# Side-chain replacements in a minibinder against a C-type lectin domain protein

The target is a C-type lectin domain-containing protein from Testudines.

Target sequence: LITVTLFTSVRWPPESNLPHVSTSAPQIAKCPGACCPDGWVGYRGKCYYFSDAEGTWNSSQSFCSSFNASLAGIDTEKDLTFIMRYKGISEHWIGLKRVSDQSWQWVNSKQFNNLFPVRGKGDCVYLSDSFATSSWCHTQRYWICSKPDGMPREDVMPGG

Starting minibinder sequence: QEEIKKLKKEIKKFMKELQEKIEENPGNEFAEEYEDELEIIEEEFYEEVEEEPDGSDDPEIYKEKLKRKLKRLDRIGRLLQ

Structure prediction before any mutation:
């Protein structure tokens, strides 16, 4: 009586709740370093692609869309610092634009929070070696795509 | 140091030449857009020069930035033809 009860009690708490993480297929909840396609680089929950070719703002956005991404959105100063360092010195289009003198808007529908000043008189934004600048959208530039990595997407993952 | 000074002089000269070519090319459909791009490059160049990053910047990186500006200027020159 006691021996059977003890074995059952000892074994149940961890295993009666279903094998944790041992089910490999849906456990993409954590995929550090493996959540991004080849040729993309992961940073702080996103995958980034830094192009090897140049294009207009629109052709660059179309390229990103073909990978279920968009021209890069930049949410925080840490993200901006990473992007500026990784892109190097070449000008890269990002996913910030406006319709004629209207306010700046990210293509992924997030509001531009004035994270950085934007120079220039154009409608499409690129990052230079030191500045965010707006220019004519048909200028040929490198570009940056971003998309969320493959981790579960709930609003805020608890720190743990 | 002398190479950086030479690159800066070359950039200034090239920007002036391109402005003159824009003025001499009245038939170019996109001359205004190329002039706007030239103005952007000029603003970036002079802001970097006047703020002169302190001596902490790697001179080789600074040279590469200047060479990139020359490449952007060269592109404008080719598009004006």
């Amino acid at each position: 009586l006691i021996t059977v009860t003890l074995f059952t009690s000892v074994r149940w708490p961890p295993e009666s709740n279903l094998p944790h993480v041992s089910t490999s297929a849906p456990q993409i909840a954590k995929c550090p370093g493996a959540c991004c396609p080849d040729g993309w680089v992961g940073y702080r929950g996103k995958c980034y692609y830094f192009s090897d070719a140049e294009g207009t703002w629109n052709s660059s956005q179309s390229f990103c869309s073909s990978f279920n991404a968009s021209l890069a959105g930049i949410d925080t100063e840490k993200d901006l610092t990473f992007i500026m360092r990784y892109k190097g010195i070449s000008e890269h289009w990002i996913g910030l634009k406006r319709v004629s003198d209207q306010s700046w808007q990210w293509v992924n529908s997030k509001q531009f929070n004035n994270l950085f000043p934007v120079r220039g008189k154009g409608d499409c934004v690129y990052l230079s070696d030191s500045f965010a600048t707006s220019s004519w959208c048909h200028t040929q530039r490198y570009w940056i795509c971003s998309k969320p990595d493959g981790m579960p997407r709930e609003d805020v993952m608890p720190g743990g | 140091q002398e190479e950086i000074k030479k690159l800066k002089k070359e950039i200034k000269k090239f920007m002036k030449e391109l402005q003159e070519k824009i003025e001499e090319n009245p038939g170019n459909e996109f001359a205004e857009e190329y002039e706007d791009e030239l103005e952007i490059i000029e603003e970036e160049f002079y802001e970097e020069v006047e703020e002169e990053p302190d001596g902490s910047d790697d001179p080789e990186i600074y040279k590469e930035k200047l060479k990139r500006k020359l490449k952007r200027l060269d592109r404008i020159g080719r598009l004006l033809q």

All structures and binding outcomes here are computed rather than measured.

## 1. Tyr34→Trp and Arg75→Leu

Swapped into the starting design, Tyr34→Trp and Arg75→Leu are predicted to impair binding severely. In binder helix 2, Trp34 rests against the target's Trp136, which tyrosine only grazed. In helix 3, however, Leu75 gives up arginine's salt bridge to the target's Glu54 and its packing against Gln140. The lost charge pair is the likelier cause, though the replacements are not tested separately. The starting design remains the running best.

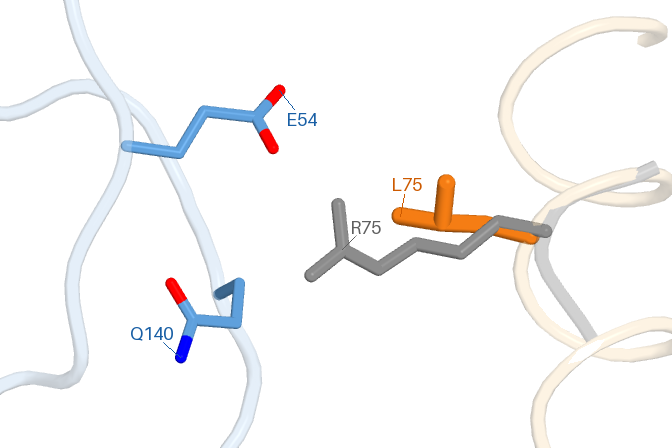
Arg75→Leu near the target's Glu54 and Gln140, with the old side chain gray, the new one orange and target residues blue. Here and below, any dashes link polar atoms that lie close in one sampled model; the text goes by what most predictions agree on, which may be fewer bonds.

## 2. Glu47→His and Arg68→Val

When Glu47→His and Arg68→Val are introduced into the running best, predicted binding declines. His47, in helix 2, still lies against the target's Phe131 but loses the salt bridge to Arg119. Val68, in helix 3, trades salt bridges with the target's Glu54 and Glu91 for a nonpolar contact with Ile89. The binder's Lys71 and Arg75 pick up those two glutamates, apparently without making up the loss. Neither replacement is kept.

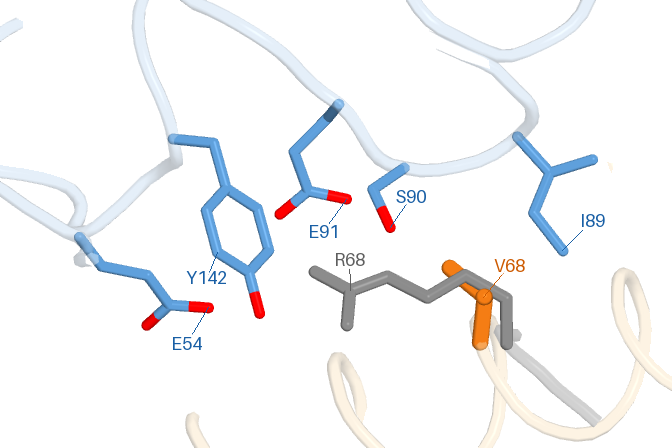
Arg68→Val among the target's Glu54, Ile89, Ser90, Glu91 and Tyr142.

## 3. Arg72→Lys and Arg75→Gln

Two changes are made to helix 3: Arg72→Lys and Arg75→Gln. The predicted outcome for binding is a steep decline. Lys72 keeps the positive charge and finds the backbone of the target's Gln140, but loses both the salt bridge to Glu91 and the hydrogen bond to Tyr126. Arginine's broad guanidinium group can serve several partners in a way lysine's single amine may not. Gln75, meanwhile, holds the target's Glu54 by a hydrogen bond instead of a salt bridge. Both arginines stay.

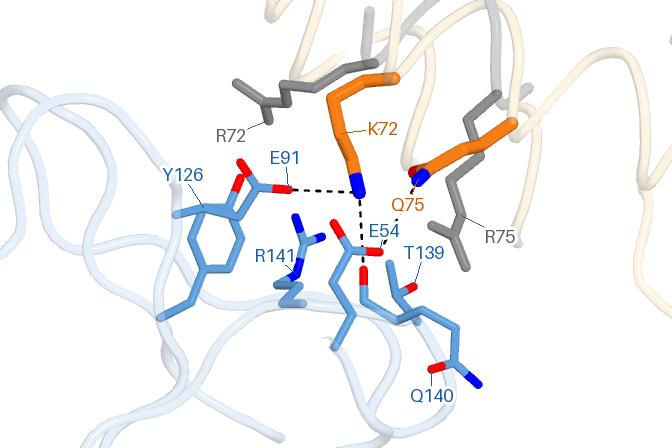
Arg72→Lys and Arg75→Gln with the target's Glu54, Glu91, Tyr126, Gln140 and Arg141.

## 4. Glu44→Lys

Glu44→Lys on the binder sends predicted binding far below the running best. Glu44, in helix 2, hydrogen-bonds to the target's Tyr126, whereas the lysine variant cannot be placed reliably on the target at all. Lysine reverses the charge and cannot accept a hydrogen bond from the tyrosine hydroxyl, which suggests that the glutamate helps anchor the helix. Glu44 is retained.

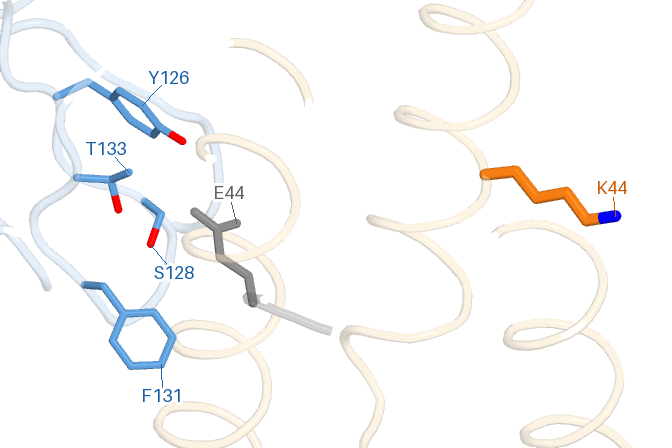
Glu44→Lys, laid onto the earlier design's pose, near the target's Tyr126, Ser128, Phe131 and Thr133.

## 5. Phe30→Met and Glu47→Val

As a result of Phe30→Met and Glu47→Val, much predicted affinity is lost. Met30, in the loop before helix 2, still meets the target's Trp136, but with a flexible chain instead of an aromatic ring. Val47 keeps contact with the target's Phe131 and loses the Arg119 salt bridge; its β-branched shape is also a poor fit for helices. The binder's Arg75 slips off the target's Gln140 too. Either replacement could be responsible, and both are dropped.

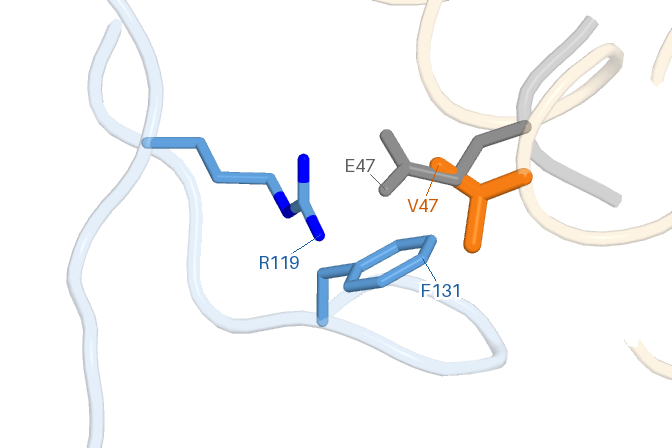
Glu47→Val beside the target's Arg119 and Phe131.

## 6. Glu37→Gln and Glu48→His

Swapped into helix 2 of the running best, Glu37→Gln and Glu48→His leave predicted binding about the same. Gln37 exchanges a salt bridge with the target's Arg141 for hydrogen bonds to Tyr126 and the Ser134 backbone. His48 removes a negative charge near the target's Asp129 but only brushes Ser130. Gains and losses may simply cancel, and the running best is unchanged.

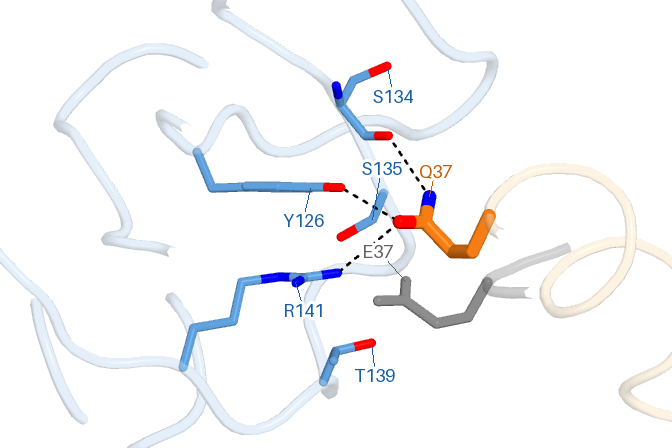
Glu37→Gln with the target's Tyr126, Ser134, Ser135, Thr139 and Arg141.

## 7. Tyr34→Arg and Glu47→Ala

When Tyr34→Arg and Glu47→Ala are introduced, modelled binding declines. Arg34 lies against the target's Trp136 more fully than tyrosine did. Ala47 loses both the Arg119 salt bridge and the Phe131 contact on the target, and no other binder residue takes over the bridge. That uncompensated loss may matter, but so may the new charge at position 34. The variant is set aside.

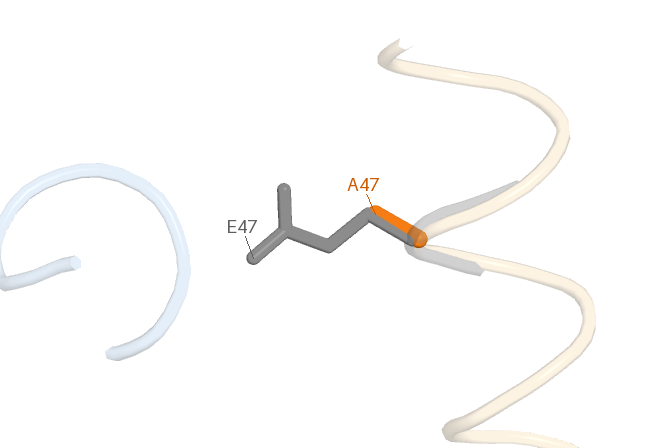
Glu47→Ala, with the old binder laid onto the new pose and no target residue close enough to be drawn.

## 8. Glu39→Lys and Glu44→Thr

Helix 2 receives two changes: Glu39→Lys and Glu44→Thr. The computed outcome is a sharp decline in binding, with no dependable docked arrangement. Glu39 sat at the fringe of the target's Lys121, so a lysine there could be repelled. Threonine is probably too short to reproduce Glu44's hydrogen bond to the target's Tyr126. Neither replacement is carried forward.

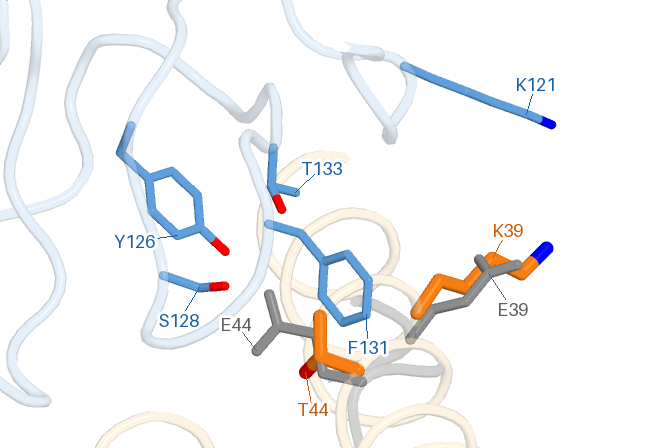
Glu44→Thr and Glu39→Lys with the target's Lys121, Tyr126, Ser128, Phe131 and Thr133.

## 9. Glu44→Asp and Arg68→Asp

Glu44→Asp and Arg68→Asp together put predicted binding far below the running best. Asp44 keeps the charge but is one carbon shorter, and it leaves the target's Tyr126 for Arg119 and Phe131. Asp68 loses the salt bridges to the target's Glu54 and Glu91 and sets a negative charge beside the latter. New salt bridges from the binder's Glu43 and Lys71 do not rescue the variant, which is discarded.

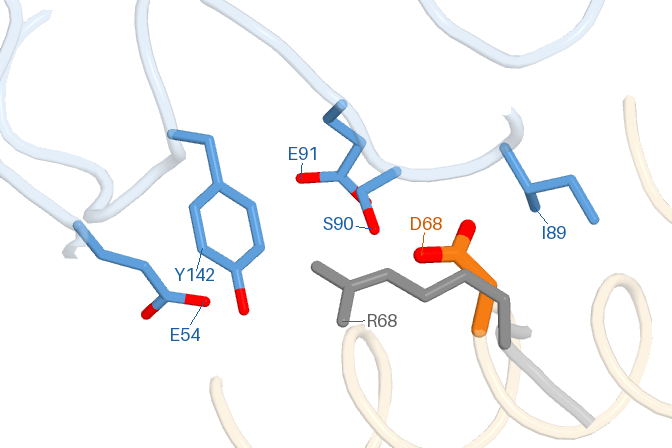
Arg68→Asp among the target's Glu54, Ile89, Ser90, Glu91 and Tyr142.

## 10. Glu47→Met

As a result of Glu47→Met, predicted affinity is gained. Methionine keeps the contact with the target's Phe131, offering the ring a nonpolar, helix-friendly side chain. The salt bridge to the target's Arg119 passes to the binder's Glu43, one turn away, and the binder's Glu48 gains hydrogen bonds to the target's Ser128 and Asp129 backbone. The benefit may come as much from these neighbors as from methionine itself. This variant becomes the running best.

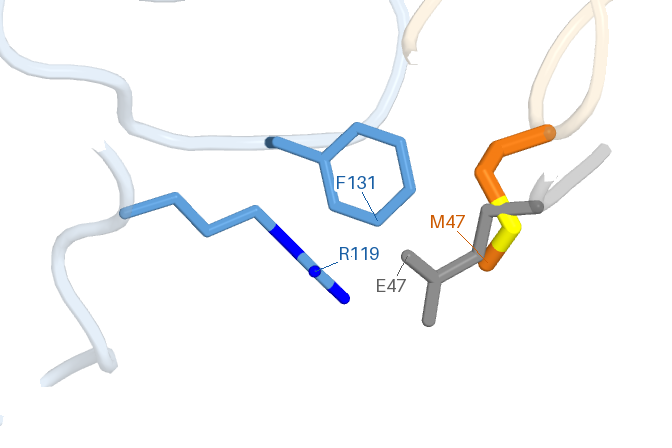
Glu47→Met beside the target's Arg119 and Phe131.

## 11. Glu33→Met and Met47→Phe

Swapped into the running best, Glu33→Met and Met47→Phe are expected to impair binding. Met33, early in helix 2, leans on the target's Trp136 just as glutamate did. Phe47 hardly reaches the target's Phe131, and the binder's Glu48 loses its own contact with that ring. A bulky, rigid side chain may fit poorly here, although Met33 could contribute. The running best keeps Glu33 and Met47.

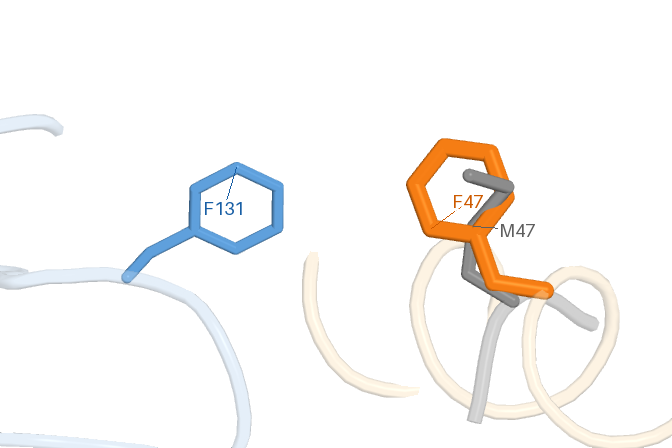
Met47→Phe near the target's Phe131, with the old binder laid onto the new pose.

## 12. Glu48→Leu and Arg75→Ala

When Glu48→Leu and Arg75→Ala are introduced, predicted binding declines sharply. Despite the nearby negative charge of the target's Asp129, Glu48 was hydrogen-bonding to Ser128 and to the backbone of Asp129 and Ser130. Arg75 held the target's Glu54 and the Gln140 backbone. Neither new side chain makes a lasting contact, so polar attachments vanish from both helices at once. Both replacements are dropped.

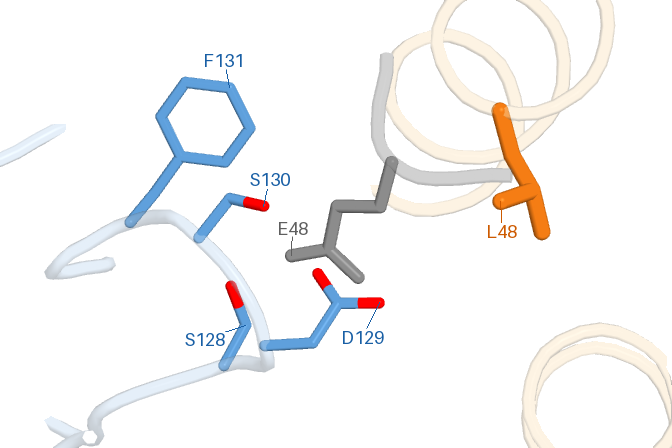
Glu48→Leu by the target's Ser128, Asp129, Ser130 and Phe131.

## 13. Ile40→Asn and Met47→Ala

Two changes are made to helix 2: Ile40→Asn and Met47→Ala. The predicted outcome for binding is an improvement. Ile40 lay against the target's Thr133 and Ser135. Asn40 keeps the Thr133 contact and hydrogen-bonds to the Ser134 backbone, a plausible match for this polar strand. The binder's Asp36 and Glu39 also engage the target's Lys121.

Ala47 touches the target's Phe131, as does the binder's Glu44 now. Alanine made no such contact in variant 7, so its effect seems to depend on the surroundings, and neither replacement can take sole credit. Both enter the running best.

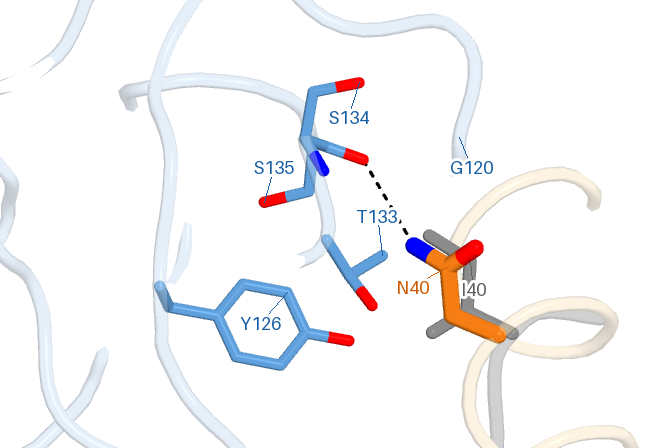
Ile40→Asn with the target's Gly120, Tyr126, Thr133, Ser134 and Ser135.

## 14. Asn28→Ser and Glu32→Gln

Asn28→Ser and Glu32→Gln on the binder leave predicted binding about level with the running best. Position 28 is in the loop and position 32 near the start of helix 2. Neither has a persistent target contact before or after, which probably explains the tolerance. The replacements are not kept.

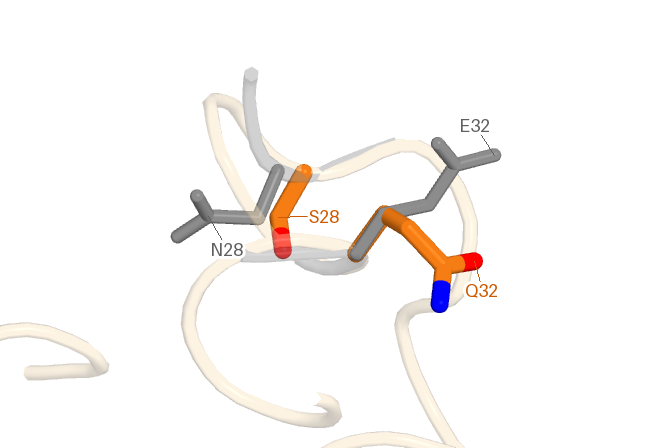
Asn28→Ser and Glu32→Gln, with no target residue close enough to be drawn.

## 15. Glu33→Phe and Glu44→Lys

As a result of Glu33→Phe and Glu44→Lys, a great deal of predicted affinity is lost. Glu33 rested on the target's Trp136, while Glu44 hydrogen-bonded to Tyr126 and nestled against Tyr126, Ser128 and Phe131. The variant has no trustworthy pose from which to read new contacts. Variant 4 makes Lys44 the main suspect, and the running best stands.

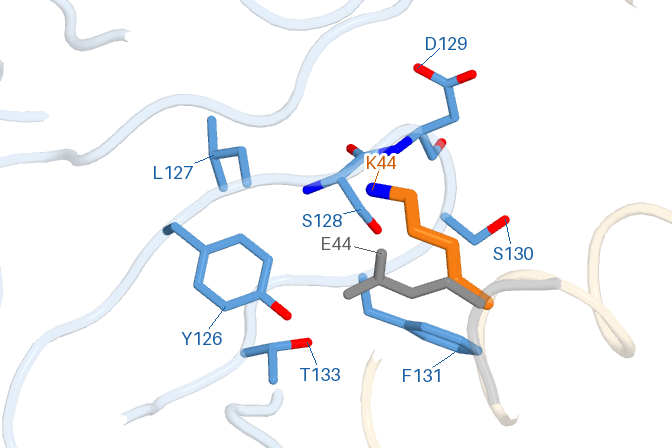
Glu44→Lys, laid onto the earlier design's pose, near the target's Tyr126, Ser128, Phe131 and Thr133.

## 16. Glu44→Lys

Swapped into the running best alone, Glu44→Lys is predicted to impair binding severely. Again the binder finds no reliable placement, so this replacement suffices to account for the previous result. The additional contacts around Asn40 apparently cannot stand in for Glu44's hold on the target's Tyr126. Glutamate stays.

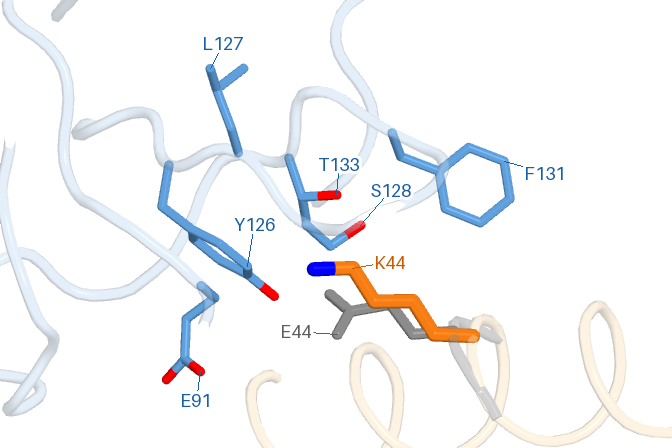
Glu44→Lys, laid onto the earlier design's pose, with the target's Glu91, Tyr126, Ser128 and Phe131.

## 17. Glu33→Phe

When Glu33→Phe is introduced alone, predicted binding holds steady. Phenylalanine sits against the target's Trp136 as glutamate did, and pairing the two rings brings no evident benefit. This further points to Lys44 as the problem in variant 15. The replacement is not adopted.

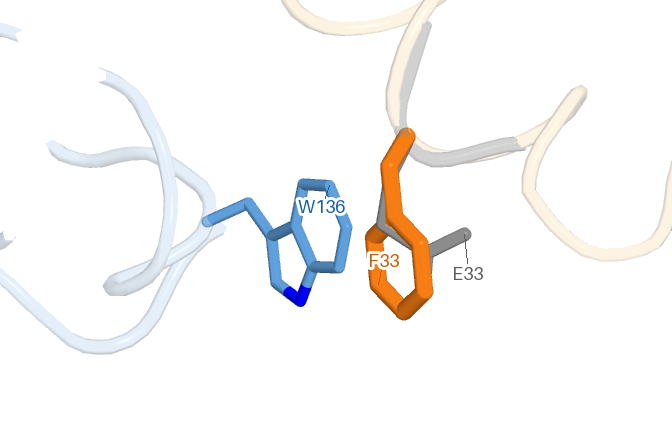
Glu33→Phe beside the target's Trp136.

## The best design and what the target wants

The best design overall is variant 13, which differs from the start by Ile40→Asn and Glu47→Ala. It is predicted to bind far better than the starting design, with a confidently modelled interface.

Final sequence: QEEIKKLKKEIKKFMKELQEKIEENPGNEFAEEYEDELENIEEEFYAEVEEEPDGSDDPEIYKEKLKRKLKRLDRIGRLLQ

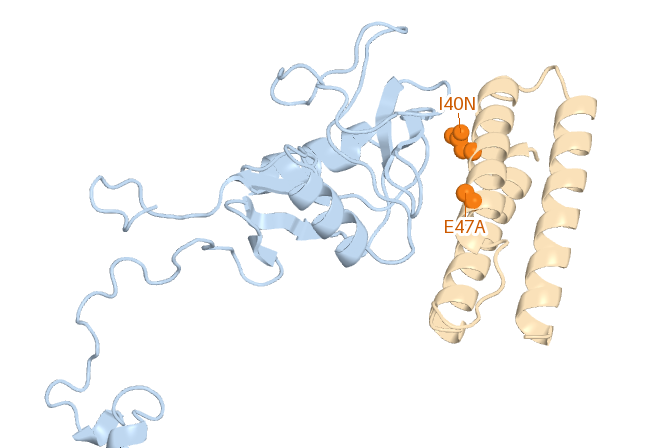
The whole final complex, with the target pale blue, the binder pale orange and side chains that differ from the start as orange spheres.

The predictions most clearly favor glutamate at binder position 44, reaching the target's Tyr126. Lysine alone disrupts the modelled complex, and variants containing the shorter threonine or aspartate also fare much worse.

On helix 3, they favor arginines at 68, 72 and 75, facing the target's acidic Glu54 and Glu91. Every variant that replaces one loses predicted affinity, even with lysine, although each carries a second replacement.

Along helix 2, the favored combination is Asn40 against the target's Thr133 and Ser134, with alanine at 47 against Phe131; methionine at 47 also helps relative to glutamate. The binder's Glu39 and Glu43 pair with the target's Lys121 and Arg119, and Glu48 hydrogen-bonds to the loop around Asp129. The binder's Phe30 and Glu33 cover the target's Trp136. Positions 28, 32 and 33 tolerate some change, as do 37 and 48 when changed together to polar residues.

The predictions argue against reversing or shortening Glu44, removing positive charge from the contact face of helix 3, and assuming that a larger hydrophobic side chain will help just because it faces an aromatic ring.